A binder at this site had to cover exposed hydrophobic side chains while also finding partners for the backbone groups and charges scattered among them. The target was a phage protein from Alphaproteobacteria, possibly a single domain of it, and the site consisted mostly of loop with a little flanking helix.

Target sequence: MKAHEHVILEIARERERQIEGEGWTPEHDDEHVDGELAMAAATYAIHAAKGGAHQPGSRPLIWPWDVAWWKPKDPRRDLIRAAALIVAEIERLDRSKADAR

Starting antibody Fv: VH: EVQLQESGPSLVKPSQTLSLTCSVTGDSIYFYKSSWIRKFPGNKLEYMGYIFVGGKTHYHPSLKSRISITRDTSKNQYYLQLNSVTTEDTATYYCARLEDFYWGQGTSVTVSS VL: DIVLTQSPATLSVTPGDSVSLSCRASQSVQKELHWYQQKSHESPRLLIKYATQRVSGIPSRFSGSGSGTDFTLSINSVETEDFGMYFCQQGIKTPLTFGGGTKLEIK

Predicted starting complex, target first:
Amino acid sequence: MKAHEHVILEIARERERQIEGEGWTPEHDDEHVDGELAMAAATYAIHAAKGGAHQPGSRPLIWPWDVAWWKPKDPRRDLIRAAALIVAEIERLDRSKADAR
Amino acid sequence: EVQLQESGPSLVKPSQTLSLTCSVTGDSIYFYKSSWIRKFPGNKLEYMGYIFVGGKTHYHPSLKSRISITRDTSKNQYYLQLNSVTTEDTATYYCARLEDFYWGQGTSVTVSS
Amino acid sequence: DIVLTQSPATLSVTPGDSVSLSCRASQSVQKELHWYQQKSHESPRLLIKYATQRVSGIPSRFSGSGSGTDFTLSINSVETEDFGMYFCQQGIKTPLTFGGGTKLEIK
Repeated sequence: MKAHEHVILEIARERERQIEGEGWTPEHDDEHVDGELAMAAATYAIHAAKGGAHQPGSRPLIWPWDVAWWKPKDPRRDLIRAAALIVAEIERLDRSKADAR
Repeated sequence: EVQLQESGPSLVKPSQTLSLTCSVTGDSIYFYKSSWIRKFPGNKLEYMGYIFVGGKTHYHPSLKSRISITRDTSKNQYYLQLNSVTTEDTATYYCARLEDFYWGQGTSVTVSS
Repeated sequence: DIVLTQSPATLSVTPGDSVSLSCRASQSVQKELHWYQQKSHESPRLLIKYATQRVSGIPSRFSGSGSGTDFTLSINSVETEDFGMYFCQQGIKTPLTFGGGTKLEIK
């Protein structure tokens, strides 16, 4: 398996974990119509780019939700989570387009 | 550099609506909590509320019946309306982005006949 | 709402004295506690963010400590420019709240 295929599978597993383990179902995600999923993804990506510090004040300001949901680990895991959040937003957009038919 | 500037009347009569504008430069207001804070003559500070992404608002419970915070992202402005004012609403009003500690200069509002 | 209780309400000192200002939260705010100075006719000036982080440009005589519910702002060797109001503010839970303030005045 090529390296990028392994990473893509890891992103898929993270997306499944969000749904099954944290209750981020399509119904839950459909409540975030103002770009919150993309903002959360951007927040994890920016945080990872800065080295993934955990000290007070390290959370980027554009985090859209309660502090309790901010759960950084390390840069690599944070990037996987960011990618899974982007997948969630793409899925939400796809559902929105299908419903308008 | 992010800058916030309050504007509006300095005198409002009791029972009227206080309306203030915050003009923001240096950054878009779209993704940040845009808040209003006031300081009473006794130097007490009160967080009044904010407007956030999606136009979602949160208000201090004591003001919930009288306050409205709105925004126009195309003008990069957000607004305070406080209905049915009394002399107890006399204060200096600040717009602020508290998460990274930006404050406007403040605007003094007196509620008086 | 998270209540922040500042004490003392007023602190009268002579320049050169060292002082401590207290802020106590009704429930844990972790490190999300910030200290401001406010002089008459000015916007609040941030001194300390996240309990302990002194803001660039703030004199080293200012320091902050604490976490959870008990926080202290310390001023070593008070200068005449330090007189004014001091507020704590929690940033962990909406509505964000301020303490009632401590007035630092000349004895």

Every structure and outcome here was computed, so better and worse refer to predictions and never to measured affinities. Numbering runs sequentially along each chain, and antibody residues are marked heavy or light.

The first mutant, light Gln30 to Arg, was predicted to perform better against the target than the starting design. The glutamine in CDR-L1 had made no steady contact, whereas the arginine hydrogen bonded to the backbone of target Val67. Nearby, light Glu32 settled against Val67, and light Ile92 formed backbone-to-backbone hydrogen bonds with target Val67 and Ala68. These gains apparently outweighed the loss of the salt bridge from light Glu32 to target Arg59 and of the packing between heavy Tyr32 and target Ile62. This mutant became the running best.

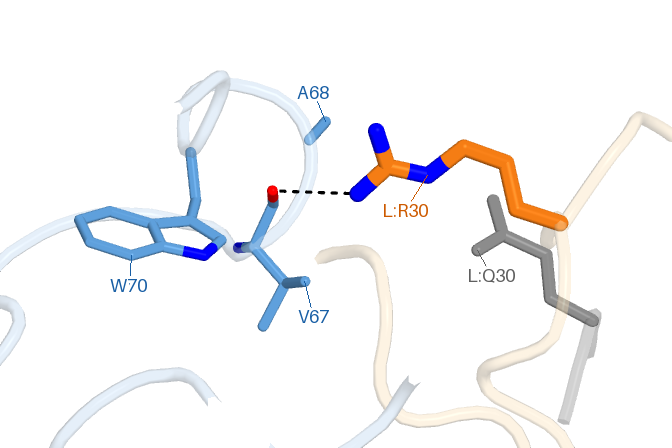
Light Gln30 to Arg beside target Val67, Ala68 and Trp70, with the old side chain gray, the new one orange and the target residues blue. Each close-up shows one of several predicted models, with close polar atoms joined by dashes; the description keeps to bonds found in a majority of the models.

Heavy Phe31 to Trp, heavy Lys33 to Met and light Glu32 to Tyr together left the predicted hold on the target far looser than that of the running best. The original residues had, respectively, rested on target Met39, grazed target Trp63 through Trp65, and packed against target Val67. The mutant could not be placed on the target with confidence, so there were no new contacts to explain the drop. None of the substitutions was kept.

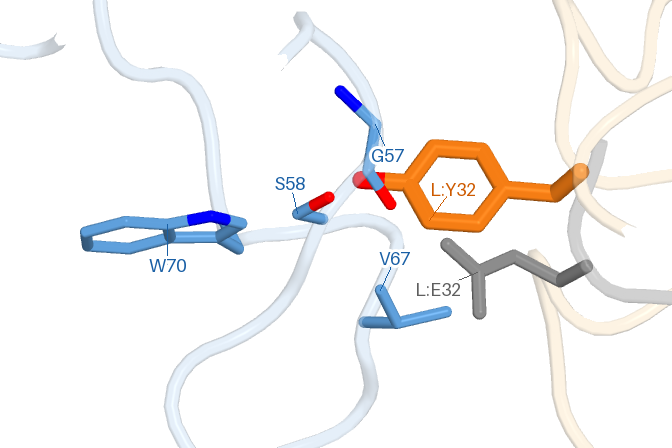
Light Glu32 to Tyr, shown with target Gly57, Ser58, Val67 and Trp70.

Heavy Phe52 to Met with light Lys93 to Leu made for a better predicted binder. In CDR-H2, the phenylalanine had touched target Met39 and Pro64, while the methionine kept only Pro64. In CDR-L3, the lysine had hardly reached target Asp66, but the leucine lay against both Asp66 and Ala68. Heavy Lys33 also gained packing with target Pro64, and heavy Lys56 a hydrogen bond to the backbone of target Glu31. A closer fit in either loop could have been responsible, and both substitutions were carried forward.

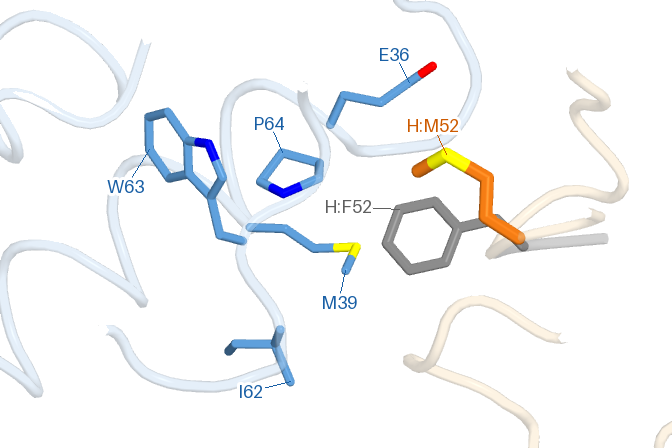
Heavy Phe52 to Met among target Glu36, Met39, Ile62, Trp63 and Pro64.

Next came heavy Ser34 to Gln, heavy Val53 to Phe and light Ile92 to Leu: a better binder, by prediction. Heavy position 34 made no steady contact before or after, and heavy position 53 stayed on target Met39. Light Leu92 kept the isoleucine's packing and backbone hydrogen bonds with target Val67 and Ala68. What was new was a salt bridge elsewhere, between heavy Glu99 and target Arg59. An aromatic ring often sits well against methionine, but its contribution was not isolated here. All three substitutions joined the running best.

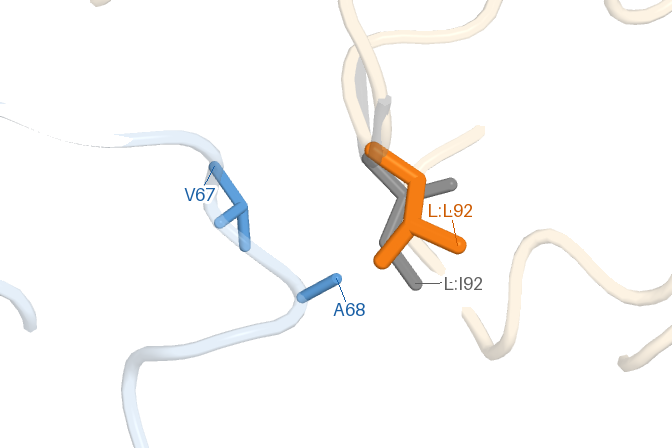
Light Ile92 to Leu next to target Val67 and Ala68.

The mutant combining heavy Met52 to Leu, heavy Asp100 to Tyr and light Gln53 to Tyr was predicted to perform far worse than the running best. The heavy-chain positions still met target Pro64 and Leu61, respectively, and heavy Phe53 even picked up target Gly35. In CDR-L2, however, the glutamine's hydrogen bond to the backbone of target Pro56 gave way to simple packing by the tyrosine. That lost bond may have contributed, as may a poorer fit of either new heavy-chain residue. The set was discarded.

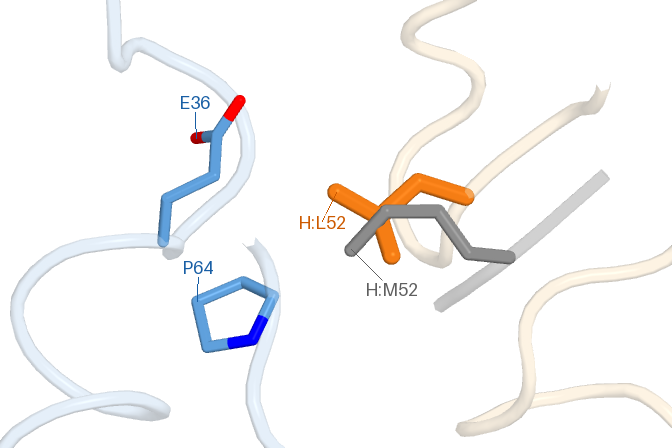
Heavy Met52 to Leu with target Glu36 and Pro64.

Heavy Lys56 to His, heavy His58 to Asn and light Lys31 to Glu left the modelled hold tighter than that of the running best. Heavy Lys56 had packed against target Glu36 and formed a salt bridge with it. The histidine hydrogen bonded to Glu36 instead and leaned on target Asp34, which suggested that this acidic patch could be served without a lysine. Heavy position 58 had no steady contact in either form, and light position 31 stayed against target Pro56 despite its reversed charge. The contacts did not single out a cause, and all three substitutions were retained.

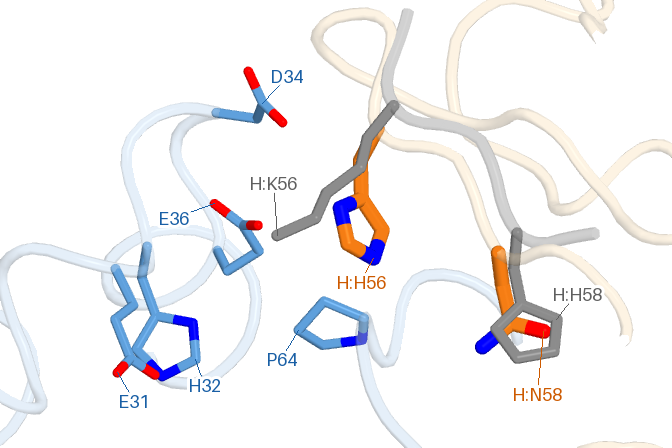
Heavy Lys56 to His and heavy His58 to Asn near target Glu31, His32, Asp34, Glu36 and Pro64.

Heavy Tyr50 to Asn, heavy Asp100 to Asn and light Arg30 to Ala made for a worse binder in the calculation. The alanine could not supply the arginine's hydrogen bond to the backbone of target Val67. Heavy Asn50 lost the tyrosine's glancing contact with target Pro64, while heavy Asn100 stayed on target Leu61. Heavy Lys33 also lost a hydrogen bond to the backbone of target Trp63, and heavy His56 came away from target Asp34. Since light Arg30 had helped on its own, its removal was a likely contributor. The running best stood.

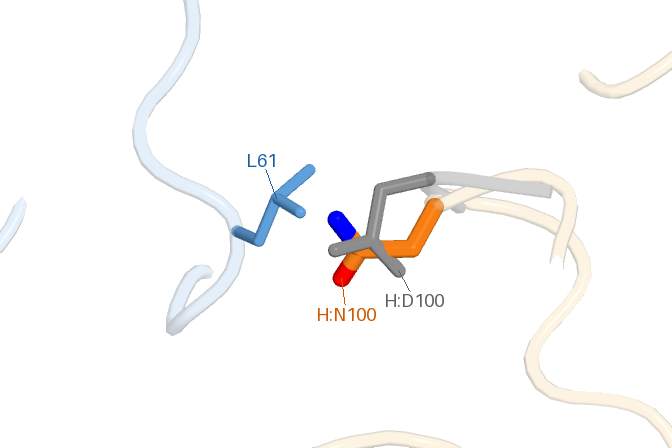
Heavy Asp100 to Asn beside target Leu61.

Light Thr94 to Val, on its own: a worse predicted binder. This CDR-L3 threonine had packed against target Asp66 and hydrogen bonded to it through both backbone and side chain. Valine kept only the backbone bond, and the bond from heavy Lys33 to target Trp63 disappeared too. Valine is about the same size as threonine but has a methyl in place of the hydroxyl, so the comparison pointed to the value of a hydrogen bond donor beside that carboxylate. The threonine stayed.

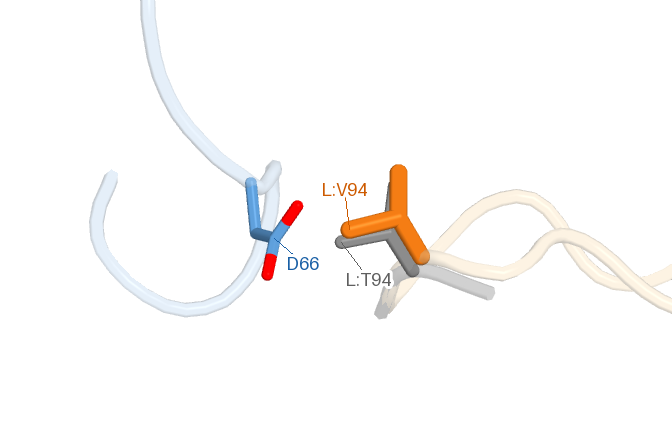
Light Thr94 to Val facing target Asp66.

The mutant with heavy Tyr32 to Ser, light Gly91 to Arg and light Leu93 to Gln was computed to perform worse than the running best. The small serine gave up the tyrosine's packing against target Leu61. Where the glycine had just brushed target Val67, the arginine brought a positive charge close to target Arg59. The glutamine kept the leucine's contact with target Asp66 but not with Ala68, and heavy Lys33 lost its bond to target Trp63. Lost packing and charge repulsion were both plausible costs, and nothing was carried forward.

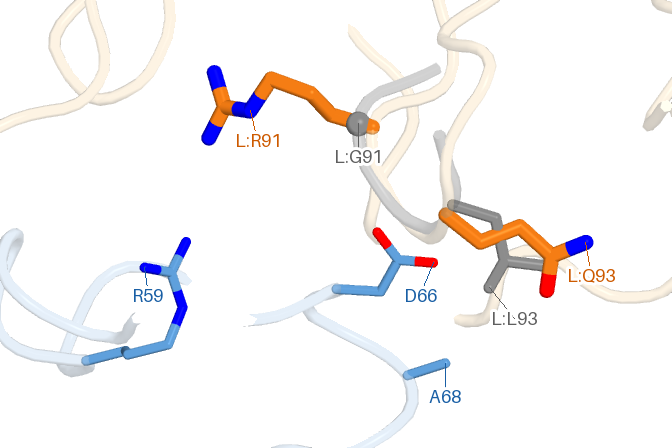
Light Leu93 to Gln and light Gly91 to Arg with target Arg59, Asp66 and Ala68.

Heavy Lys33 to Leu, heavy Tyr50 to Val and heavy His56 to Met left the expected grip far looser than that of the running best. The lysine had hydrogen bonded to the backbone of target Trp63 and Trp65 while lying against Pro64, which the tyrosine only grazed. The histidine had engaged target Asp34 and Glu36. No reliable bound arrangement emerged for the mutant, so it was only an inference that hydrophobic replacements left these polar groups without partners. The substitutions were dropped.

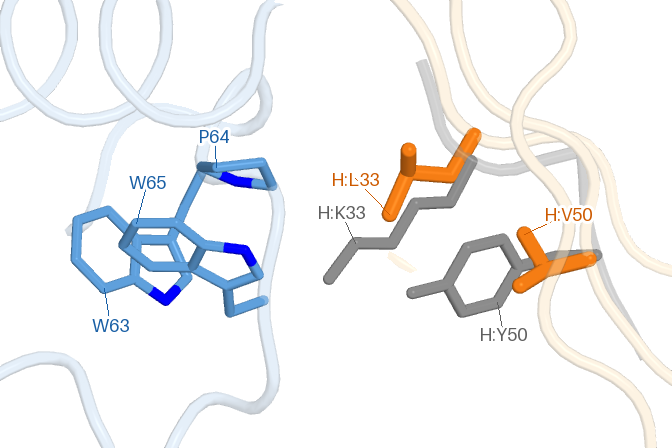
Heavy Lys33 to Leu and heavy Tyr50 to Val, laid onto the earlier design's pose, with target Trp63, Pro64 and Trp65.

Light Gly91 to Arg, light Leu92 to Tyr and light Leu93 to Tyr made for a worse modelled binder. The arginine again sat near target Arg59. Light Tyr92 preserved the leucine's packing and backbone bonds with target Val67 and Ala68, whereas light Tyr93 kept target Ala68 and lost Asp66. Light Arg30 also lost its bond to target Val67. Both mutants containing light Arg91 had now fared worse, consistent with repulsion, although neither tested it alone. The running best was unchanged.

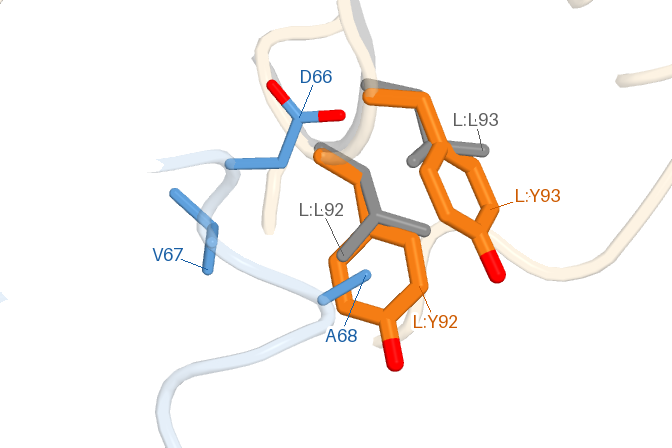
Light Leu92 to Tyr and light Leu93 to Tyr alongside target Asp66, Val67 and Ala68.

Light Glu32 to Met with light Gln53 to Ile: a worse binder, as computed. The methionine rested on target Val67 as the glutamate had. The isoleucine, with no polar group on its side chain, replaced the glutamine's hydrogen bond to the backbone of target Pro56 with a faint touch. The bond from light Arg30 to target Val67 went as well. Those missing bonds offered a reasonable explanation, and neither substitution was kept.

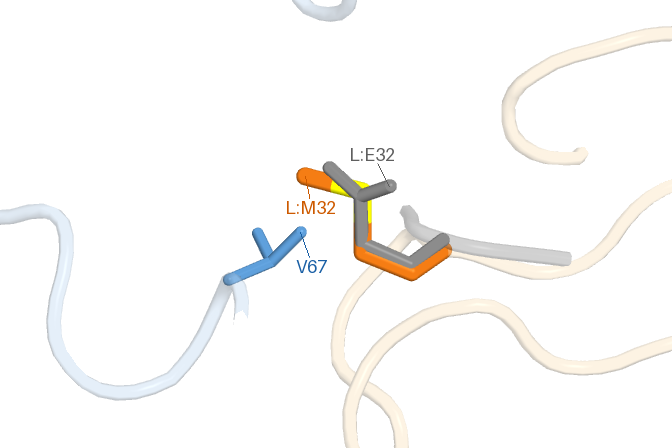
Light Glu32 to Met next to target Val67.

The mutant carrying light Glu31 to Gln, light Leu93 to Ala and light Thr94 to Glu was predicted to perform far worse than the running best. Light position 31 stayed on target Pro56, but the alanine lost target Ala68 and scarcely reached Asp66. Light Glu94 kept the packing and backbone bond with target Asp66 while replacing the threonine's hydroxyl bond with a nearby negative charge. Heavy Lys33 lost its bond to target Trp63 as well. Repulsion on top of reduced packing probably accounted for the drop, and the mutant was set aside.

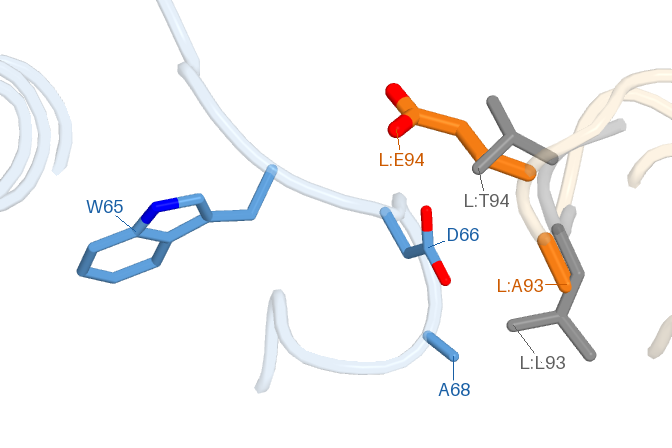
Light Thr94 to Glu and light Leu93 to Ala with target Trp65, Asp66 and Ala68.

Heavy Asp100 to Thr, light Arg30 to Thr and light Thr94 to Asp left the computed hold far looser than that of the running best. The original residues had engaged target Leu61, the Val67 backbone and Asp66, respectively. The mutant's position on the target was too uncertain to read contacts from. Losing the arginine's reach and placing another acid at light position 94 would both fit the earlier results, though neither could be confirmed as the cause. None of the three was adopted.

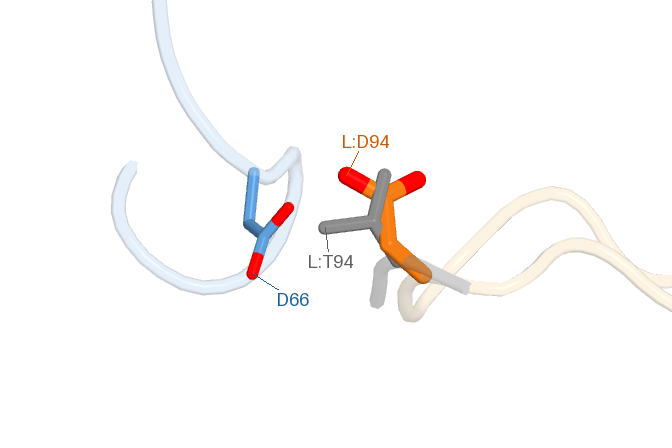
Light Thr94 to Asp shown with target Asp66.

Heavy Asp100 to Glu made for an essentially unchanged binder in the prediction. Both acids packed against target Leu61 from CDR-H3. Elsewhere, heavy His56 gained packing with target Glu36 and heavy Glu99 with Leu61, while heavy Lys33 lost its packing with target Pro64. The extra methylene seemed to be accommodated without net benefit, so the running best kept its aspartate.

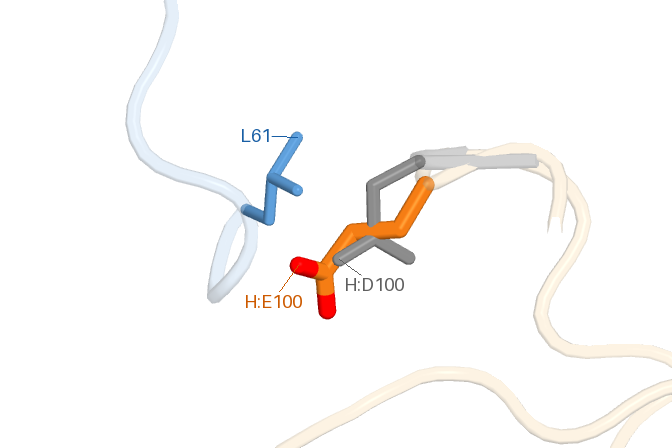
Heavy Asp100 to Glu beside target Leu61.

Heavy Phe31 to Val: no appreciable change in predicted binding. The valine in CDR-H1 reached target Met39 and Ile62, just as the phenylalanine had. A smaller hydrophobic side chain was apparently enough for this patch. The phenylalanine remained in the running best.

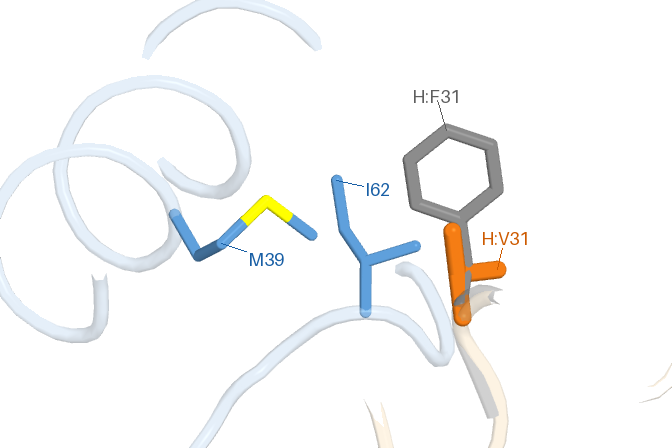
Heavy Phe31 to Val with target Met39 and Ile62.

The light Tyr50 to Leu mutant was predicted to perform far worse than the running best. The CDR-L2 tyrosine had covered target Pro56 and Gly57, whereas the leucine touched only Gly57. Target Arg59 also switched its salt bridge from heavy Glu99 to light Glu32. Aromatic rings pack well against proline, so losing that pairing, along with the rearrangement around Arg59, was a likely explanation. The tyrosine was retained.

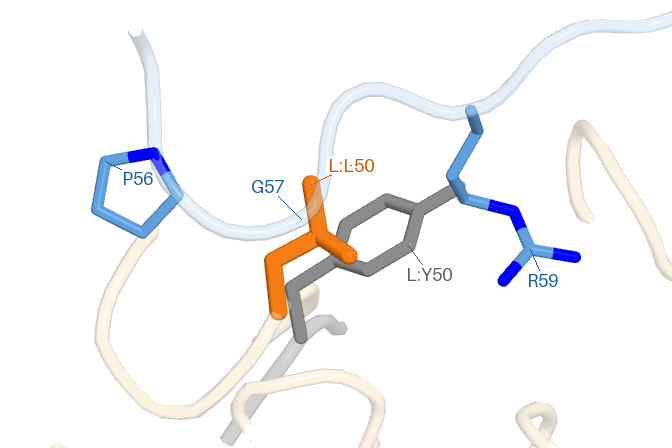
Light Tyr50 to Leu near target Pro56, Gly57 and Arg59.

The best design overall carried heavy Gln34, Met52, Phe53, His56 and Asn58, together with light Arg30, Glu31, Leu92 and Leu93. It was predicted to bind far better than the starting Fv, and its interface was modelled with confidence.

Final sequence: VH: EVQLQESGPSLVKPSQTLSLTCSVTGDSIYFYKQSWIRKFPGNKLEYMGYIMFGGHTNYHPSLKSRISITRDTSKNQYYLQLNSVTTEDTATYYCARLEDFYWGQGTSVTVSS VL: DIVLTQSPATLSVTPGDSVSLSCRASQSVREELHWYQQKSHESPRLLIKYATQRVSGIPSRFSGSGSGTDFTLSINSVETEDFGMYFCQQGLLTPLTFGGGTKLEIK

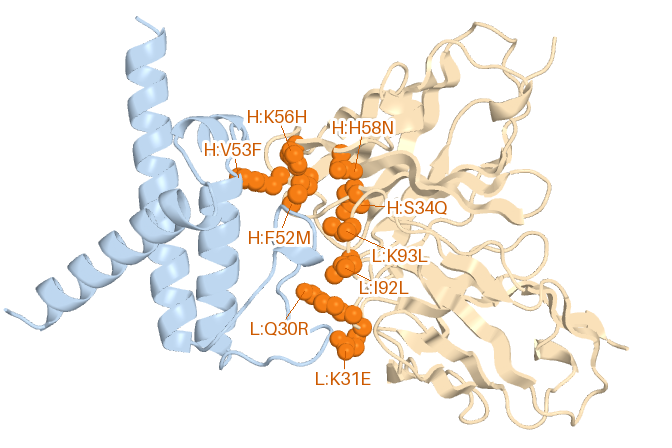
The whole final complex, with the target pale blue, the binder pale orange and the side chains that differ from the start as orange spheres.

Taken together, the predictions favored a binder that combined packing with hydrogen bonds along the target stretch from Pro56 to Ala68. The clearest evidence came from single substitutions, which supported arginine at light 30 for the backbone of target Val67, an aromatic tyrosine at light 50 over target Pro56 and Gly57, and the hydroxyl of threonine at light 94 for target Asp66. Combined substitutions gave less direct support to lysine at heavy 33 and glutamine at light 53 as donors to the target backbone, histidine at heavy 56 by target Asp34 and Glu36, and leucine at light 93 across target Asp66 and Ala68.

Around these, the favored design covered target Met39 with heavy Phe31 and Phe53, target Leu61 with heavy Tyr32 and Asp100, and target Pro64 with heavy Met52. Heavy Glu99 paired with target Arg59, and light position 92 bonded through its backbone with each side chain tried. Valine at heavy 31 and glutamate at heavy 100 were tolerated. The predictions went against mutants that replaced the hydrogen bond donors with hydrophobic side chains, took the ring away from light 50, put arginine at light 91 near target Arg59, or set an acid at light 94 beside target Asp66.